Substitutions in a minibinder against a STAS domain-containing protein

The target is a STAS domain-containing protein from Hymenobacteraceae.

Target sequence: MEGRYDKSVQATYLADHTPLVILQGSLDEAYAGTLLNVLHEATPWKSPFILVDFGKIIQVSPTGLRLLLPLISHLQAQKKNLVLFNLRKDIHEVVSSSGFDSLVVIKPTFQDALQYVQLPPKFA

Starting binder sequence: NLKKDVLKFLKKIEKKEKYFSKEFLEFIIDLLLALVINGLMSEEEVIKILFEDGNFSKYVTKYFSKEDLKKKLEKYKKIYKIQ

This is the structural model for those sequences.
Amino acid sequence: MEGRYDKSVQATYLADHTPLVILQGSLDEAYAGTLLNVLHEATPWKSPFILVDFGKIIQVSPTGLRLLLPLISHLQAQKKNLVLFNLRKDIHEVVSSSGFDSLVVIKPTFQDALQYVQLPPKFA
Amino acid sequence: NLKKDVLKFLKKIEKKEKYFSKEFLEFIIDLLLALVINGLMSEEEVIKILFEDGNFSKYVTKYFSKEDLKKKLEKYKKIYKIQ
């Protein structure tokens, strides 16, 4: 039937229609599949950014991150980017050591992410 | 031009042995396969880069075969629902 209940991934829109996706738990291969479905539905029609809240993520696998590469690459080809924020220090280290910090935008807090997306990205 | 940026990146790193861990090679393979999934590069072009040309082949073949690449691509096609 319709998979409308993604309990571990929540999506909403900010006032300017920028998607905000809130994650929780462990980002492994199974979770990446769920996240792909949510990100596909949340692909902004007018916004160059999707905000992703990592504040409740407790573990990230490099294999799970790599499963997202075709989506991330697709978004970049359309001049769109993910903006990740609220990463715990150890989670940030996994994301960076997996090569993903060259592909996505990472900000410390929600306020930093909001400030970033309200100013057009000018320096790639 | 995503393809151009990725190829330029690969030329930069092919002279630096410290980037040739198994984990980093998996990232490179999956990045190239992501370009295939997005229609920006062919499977044949990826095989040439990883197994036939340049410095990557002598490091990639320590860990991966062309069959491993094809299995990875099939996995991505299923996940992204490509026929």

All the structures and binding outcomes here come from computation, and none has been measured.

What happens when the first round makes the substitution Y80->N in the binder's fifth helix? The tyrosine lies against target L36, P70 and L71 and hydrogen-bonds to the backbone of L67 and L71. The result is a large predicted loss, and the variant cannot be placed reliably on the target. Asparagine can form hydrogen bonds, but probably lacks the reach and the broad ring that this site uses.

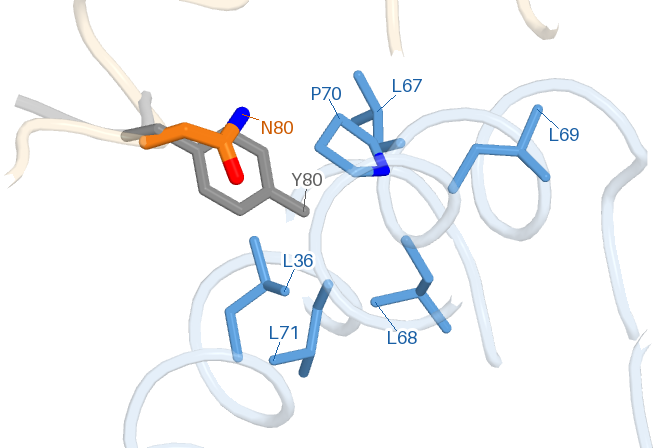
Y80->N with target L36, L67, P70 and L71; in the close-ups, the old side chain is gray, the new one orange and the target blue. Here and below, any dashes link polar atoms that lie close in one sampled model; the discussion ignores those that don't recur across predictions.

How does I37->H fare in the binder's second helix, where isoleucine touches target P70? It scores far below the starting design, with no dependable binding arrangement. Proline presents a nonpolar ring, which plausibly suits an aliphatic neighbor better than a polar imidazole.

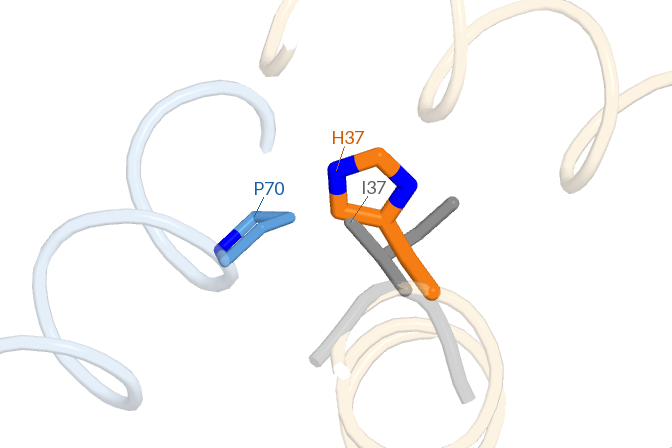
I37->H with target P70.

What about I79->F, in the fifth helix, where the binder's isoleucine contacts only target L67? This is predicted to be beneficial, and the variant becomes the incumbent, the best design so far. Phenylalanine keeps L67 and reaches target A32, G33 and L36 as well. Elsewhere, binder L2 gains contact with target A77, and binder Y76 rests against target R66. The small alanine and glycine likely leave room for a flat ring to cover more nonpolar surface.

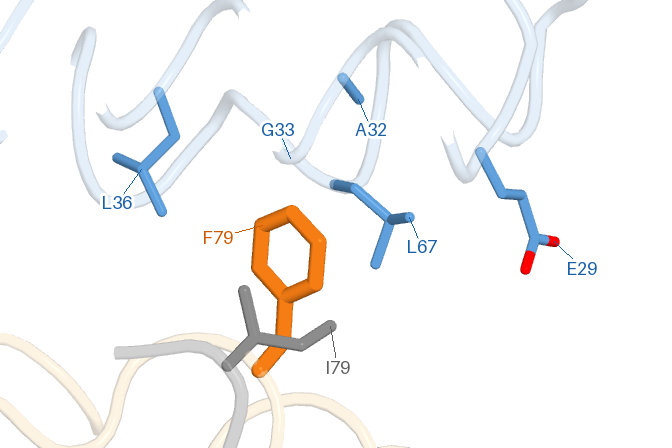
I79->F with target A32, G33, L36 and L67.

What does reversing a charge with D5->K do? The aspartate, in the binder's first helix, makes no lasting contact with the target. The substitution is predicted to be neutral, so the incumbent stays. Lysine makes no lasting contact either, which probably explains why the charge matters so little.

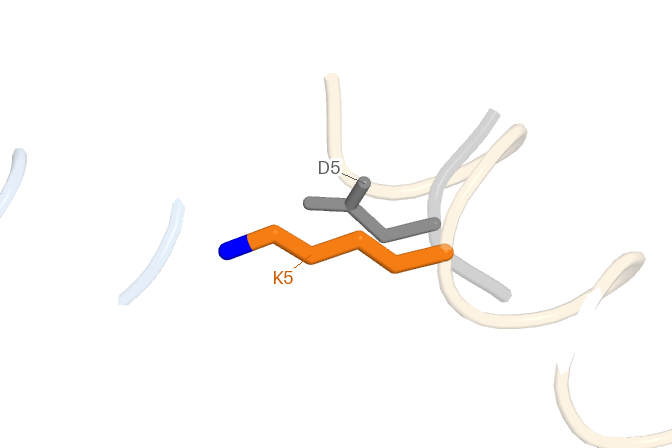
D5->K, with no target residue near enough to be drawn.

How do E23->K, D30->P and F79->R do together? In the binder's second helix, E23 grazes target R66, while D30 lies against it and forms a salt bridge; F79 covers target A32, G33, L36 and L67. The combination is computed to be strongly unfavorable, and its placement is uncertain. Lysine could repel R66, proline removes a salt bridge and may distort the helix, and arginine brings charge to a nonpolar patch. The round cannot divide the blame among them.

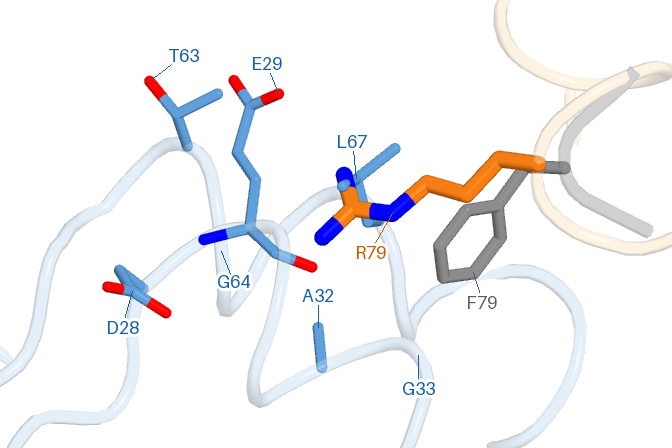
F79->R, one of the round's substitutions, with target E29, A32, G33 and L67.

And F79->N by itself, replacing the binder ring that covers target A32, G33, L36 and L67? It scores far below the incumbent and yields no trustworthy complex. Isoleucine is workable here and phenylalanine is favored, so the likely need is nonpolar bulk, which a small amide cannot supply.

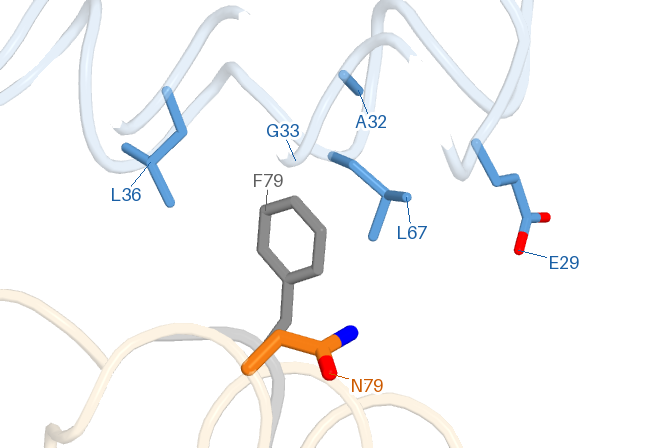
F79->N with target A32, G33, L36 and L67.

What follows from L31->I, in the binder's second helix, where leucine only brushes target L69 and S73? A large loss is predicted, with the binder's position left in doubt. Such light contacts do not explain it. Isoleucine branches closer to the backbone, and that shape might disturb the binder's own packing or its fit to the target.

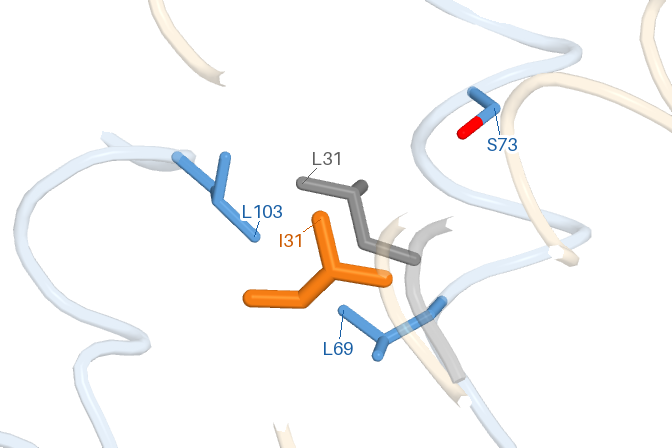
L31->I with target L69, S73 and L103.

Now what of D5->K, K75->L and Y76->V in one round? Binder D5 has no lasting target contact. In the fifth helix, K75 forms a salt bridge with target E29, and Y76 hydrogen-bonds to the backbone of target R66 while touching R66, L67 and P70. The trio scores above the incumbent and replaces it, so all three are carried forward.

Neither K5 nor L75 keeps steady contact with the target, and V76 only grazes P70, so the contacts do not account for the gain. D5->K alone was neutral, which points toward the other two substitutions without separating them.

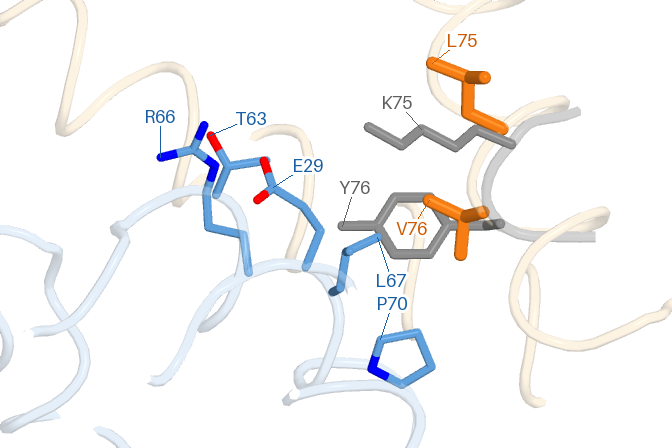
Y76->V and K75->L with target E29, R66, L67 and P70.

How does the binder respond to F24->M, in its second helix, where the ring lightly touches target G99? The substitution is predicted to be deleterious and is not kept. Methionine makes an equally faint contact, with target S97. The contacts say little, though a rigid ring may support this end of the helix better than a flexible chain.

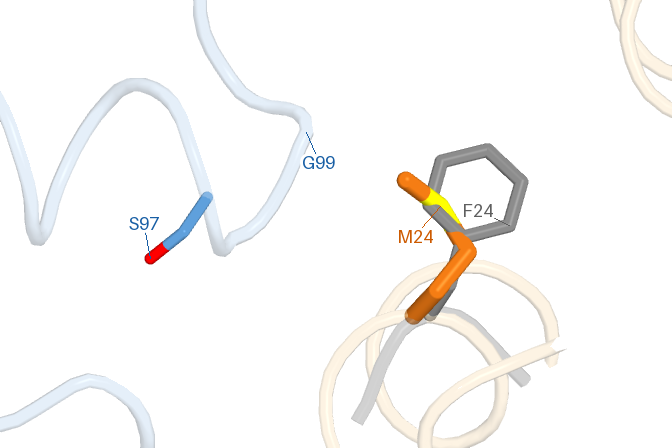
F24->M with target S97 and G99.

What about N38->Y, farther along that helix? The binder's asparagine hydrogen-bonds to the backbone of target P70 and rests against H74. Tyrosine scores far below the incumbent, and no reliable pose emerges. A short amide seems well matched to that backbone, whereas tyrosine carries its hydroxyl much farther out and may crowd the site.

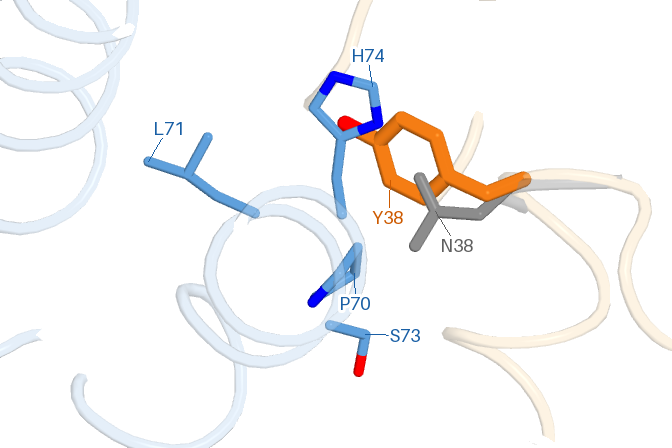
N38->Y with target P70, L71, S73 and H74.

Where do L2->N, L31->A and Y80->D together leave the design? Binder L2, in the first helix, touches target S73, and L31 now sits against target L69 and L103. Y80 contacts target L36 and P70 and hydrogen-bonds to the backbone of L67 and L71. The set is computed to be very unfavorable, without a well-defined complex. Each substitution removes nonpolar surface. The earlier result for Y80->N makes position 80 a suspect, but this round isolates none of them.

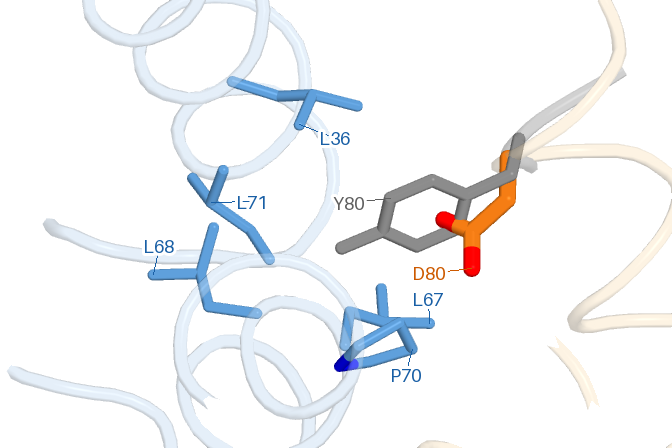
Y80->D, one of the round's substitutions, with target L36, L67, P70 and L71.

What does adding a hydroxyl do in F27->Y? This phenylalanine, in the binder's second helix, nestles among target L69, S98, G99, F100 and L103. The predicted loss is large, and the variant has no secure placement. The site is probably snug and mostly nonpolar, so the hydroxyl may clash or be buried without a hydrogen-bond partner.

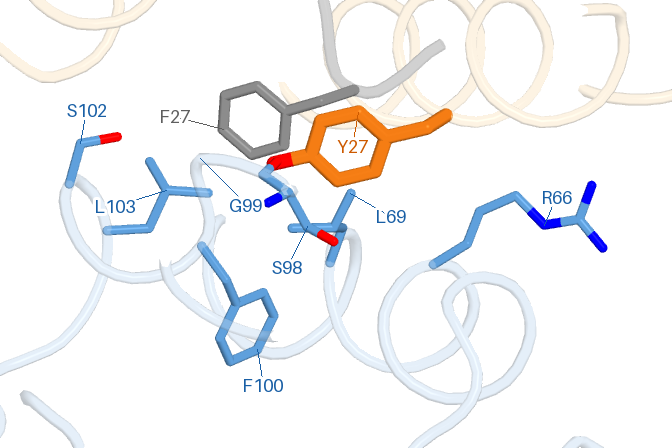
F27->Y with target L69, S98, G99, F100 and L103.

How does E26->L fare, given that this glutamate in the binder's second helix lies along target R66 and forms a salt bridge with it? It brings a predicted gain and becomes the incumbent. Leucine keeps the contact with R66, and binder E23 now forms a salt bridge to that arginine. A plausible reading is that leucine covers the hydrocarbon part of the arginine while binder E23 and D30 satisfy its charge.

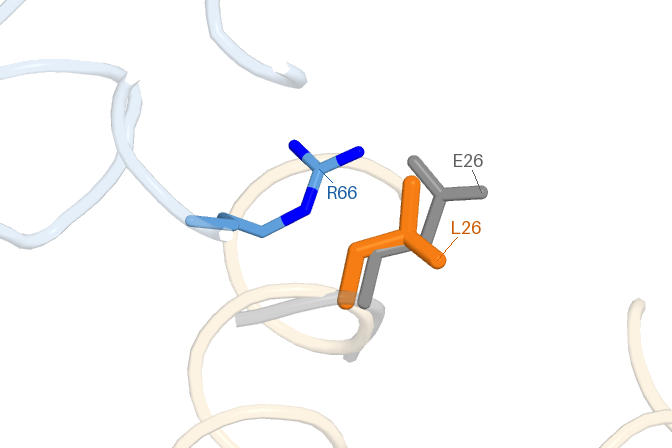
E26->L with target R66.

What if V76->Y restores the binder's original residue, where valine just skims target P70? The variant scores below the incumbent, so valine stays. Yet tyrosine recovers its hydrogen bond to the backbone of target R66 and its contacts with R66, L67 and P70. The contacts therefore do not explain the outcome; perhaps the bulky ring hinders the fit of its neighbors. This comparison isolates a preference for valine in the current design and suggests that Y76->V contributed to the earlier joint gain.

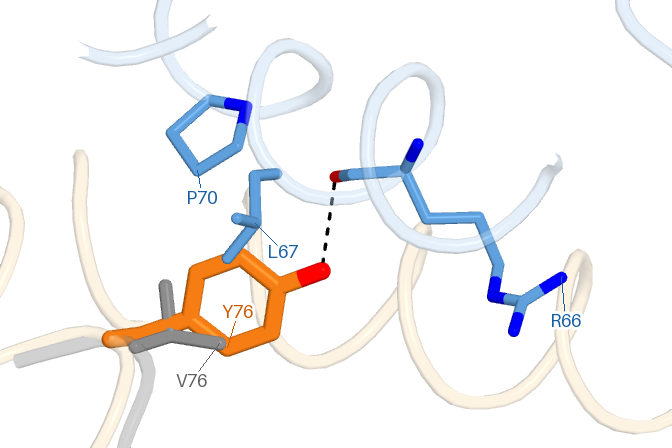
V76->Y with target R66, L67 and P70.

And F27->L, at the binder ring surrounded by target L69, S98, G99, F100 and L103? It is predicted to be strongly deleterious, leaving the binding arrangement unresolved. Leucine is nonpolar, but smaller and not flat. Taken with the tyrosine result, this suggests that the site selects for phenylalanine's particular size and shape.

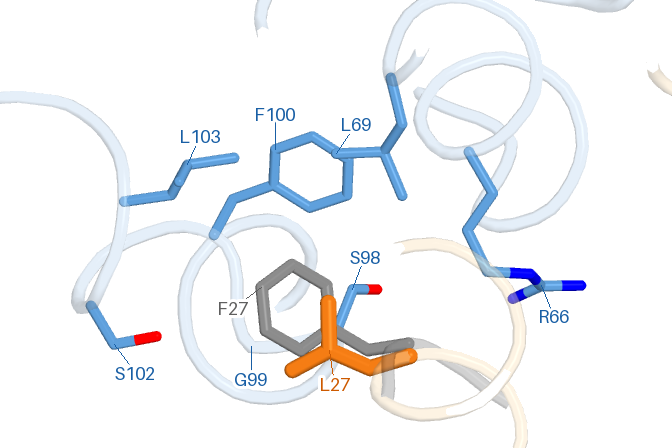
F27->L with target L69, S98, G99, F100 and L103.

What does Y80->E do? The binder's tyrosine still touches target L36, P70 and L71 and hydrogen-bonds to the backbone of L67 and L71. Glutamate scores far below the incumbent and cannot be positioned with confidence. Like asparagine and aspartate, it lacks the ring, and its carboxylate would ordinarily have no hydrogen to donate to a backbone carbonyl. The site appears to need a ring and a far-reaching hydroxyl together.

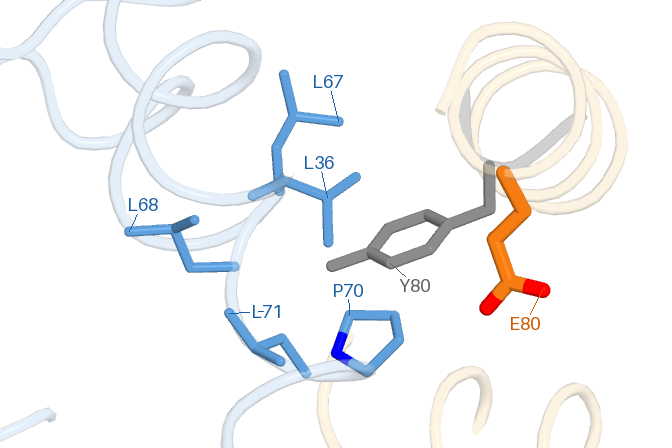
Y80->E with target L36, L67, P70 and L71.

How about L31->R, where the binder's leucine meets target L69 and L103? Arginine is computed to be highly unfavorable, and the pose is unreliable. Burying a charge between leucines is likely costly. Since isoleucine also lost heavily, nonpolar character alone seems insufficient, and leucine's shape probably matters too.

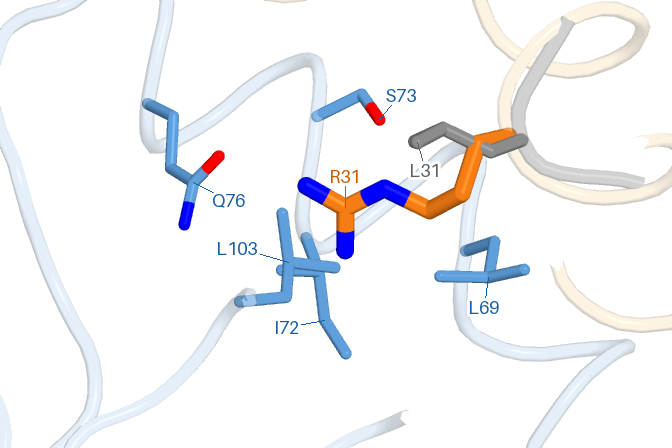
L31->R with target L69, S73, Q76 and L103.

What comes of K72->S in the binder's fifth helix, where lysine sits near the like charge of target R66? The outcome is a large predicted loss, with no convincing placement on the target. The contacts do not explain this, since removing a repulsion would be expected to help. Serine favors helices less than lysine does, so the cost may lie within the binder.

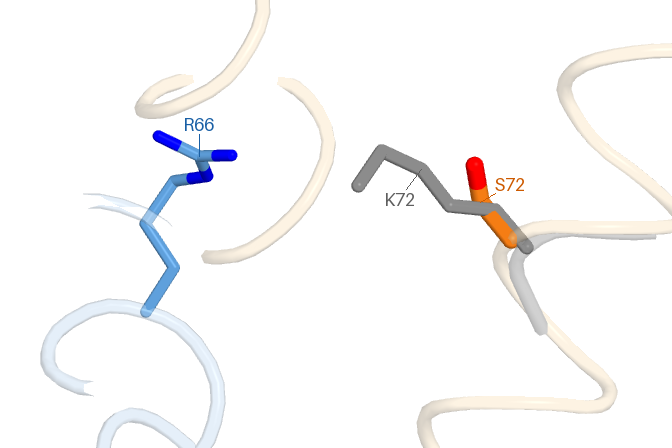
K72->S with target R66.

What happens with D30->Q, when the binder's aspartate lies against target R66 and forms a salt bridge with it? The variant scores far below the incumbent, and its binding geometry is uncertain. Glutamine is longer and uncharged, so the lost salt bridge is a likely cause. The acids around R66 appear unequal, since position 26 can give up its charge with a predicted gain.

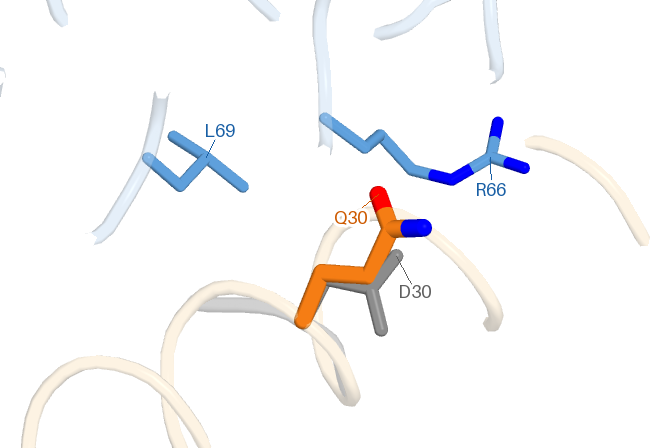
D30->Q with target R66 and L69.

The best design overall is thus the incumbent established by E26->L, carrying D5->K, E26->L, K75->L, Y76->V and I79->F. It scores far above the starting design, and its interface is predicted with confidence.

Final binder sequence: NLKKKVLKFLKKIEKKEKYFSKEFLLFIIDLLLALVINGLMSEEEVIKILFEDGNFSKYVTKYFSKEDLKKKLELVKKFYKIQ

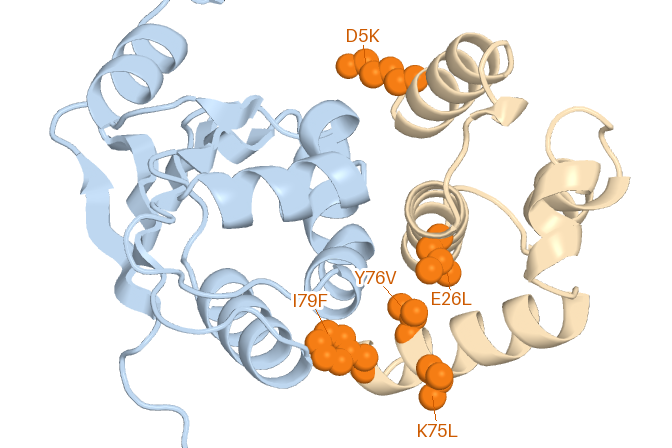
The whole final complex, with the target pale blue, the binder pale orange and the side chains that differ from the start as orange spheres.

What, then, does this target want from a binder? The predictions favor closely fitted nonpolar side chains, presented mainly by the binder's second and fifth helices. They favor phenylalanine at 27 between target L69 and the stretch from S98 to L103, leucine at 31 against L69 and L103, and isoleucine at 37 against P70. Phenylalanine is also preferred at 79, over target A32, G33, L36 and L67, and at 24, beside target G99.

The favored polar contacts are binder Y80 and N38, which hydrogen-bond to the target's backbone, and binder D30, which pairs with target R66. Around that arginine, the computed preference is for leucine at 26, with E23 providing another salt bridge. Valine is favored over tyrosine at 76, and lysine over serine at 72, although the contacts explain neither choice.

The predictions argue against polar or charged replacements at binder positions 31, 37 and 79, against losing the ring at 80 or the acid at 30, and against a bulky ring at 38. At 27 and 31, even close chemical relatives bring large predicted losses, so shape deserves as much care there as chemistry.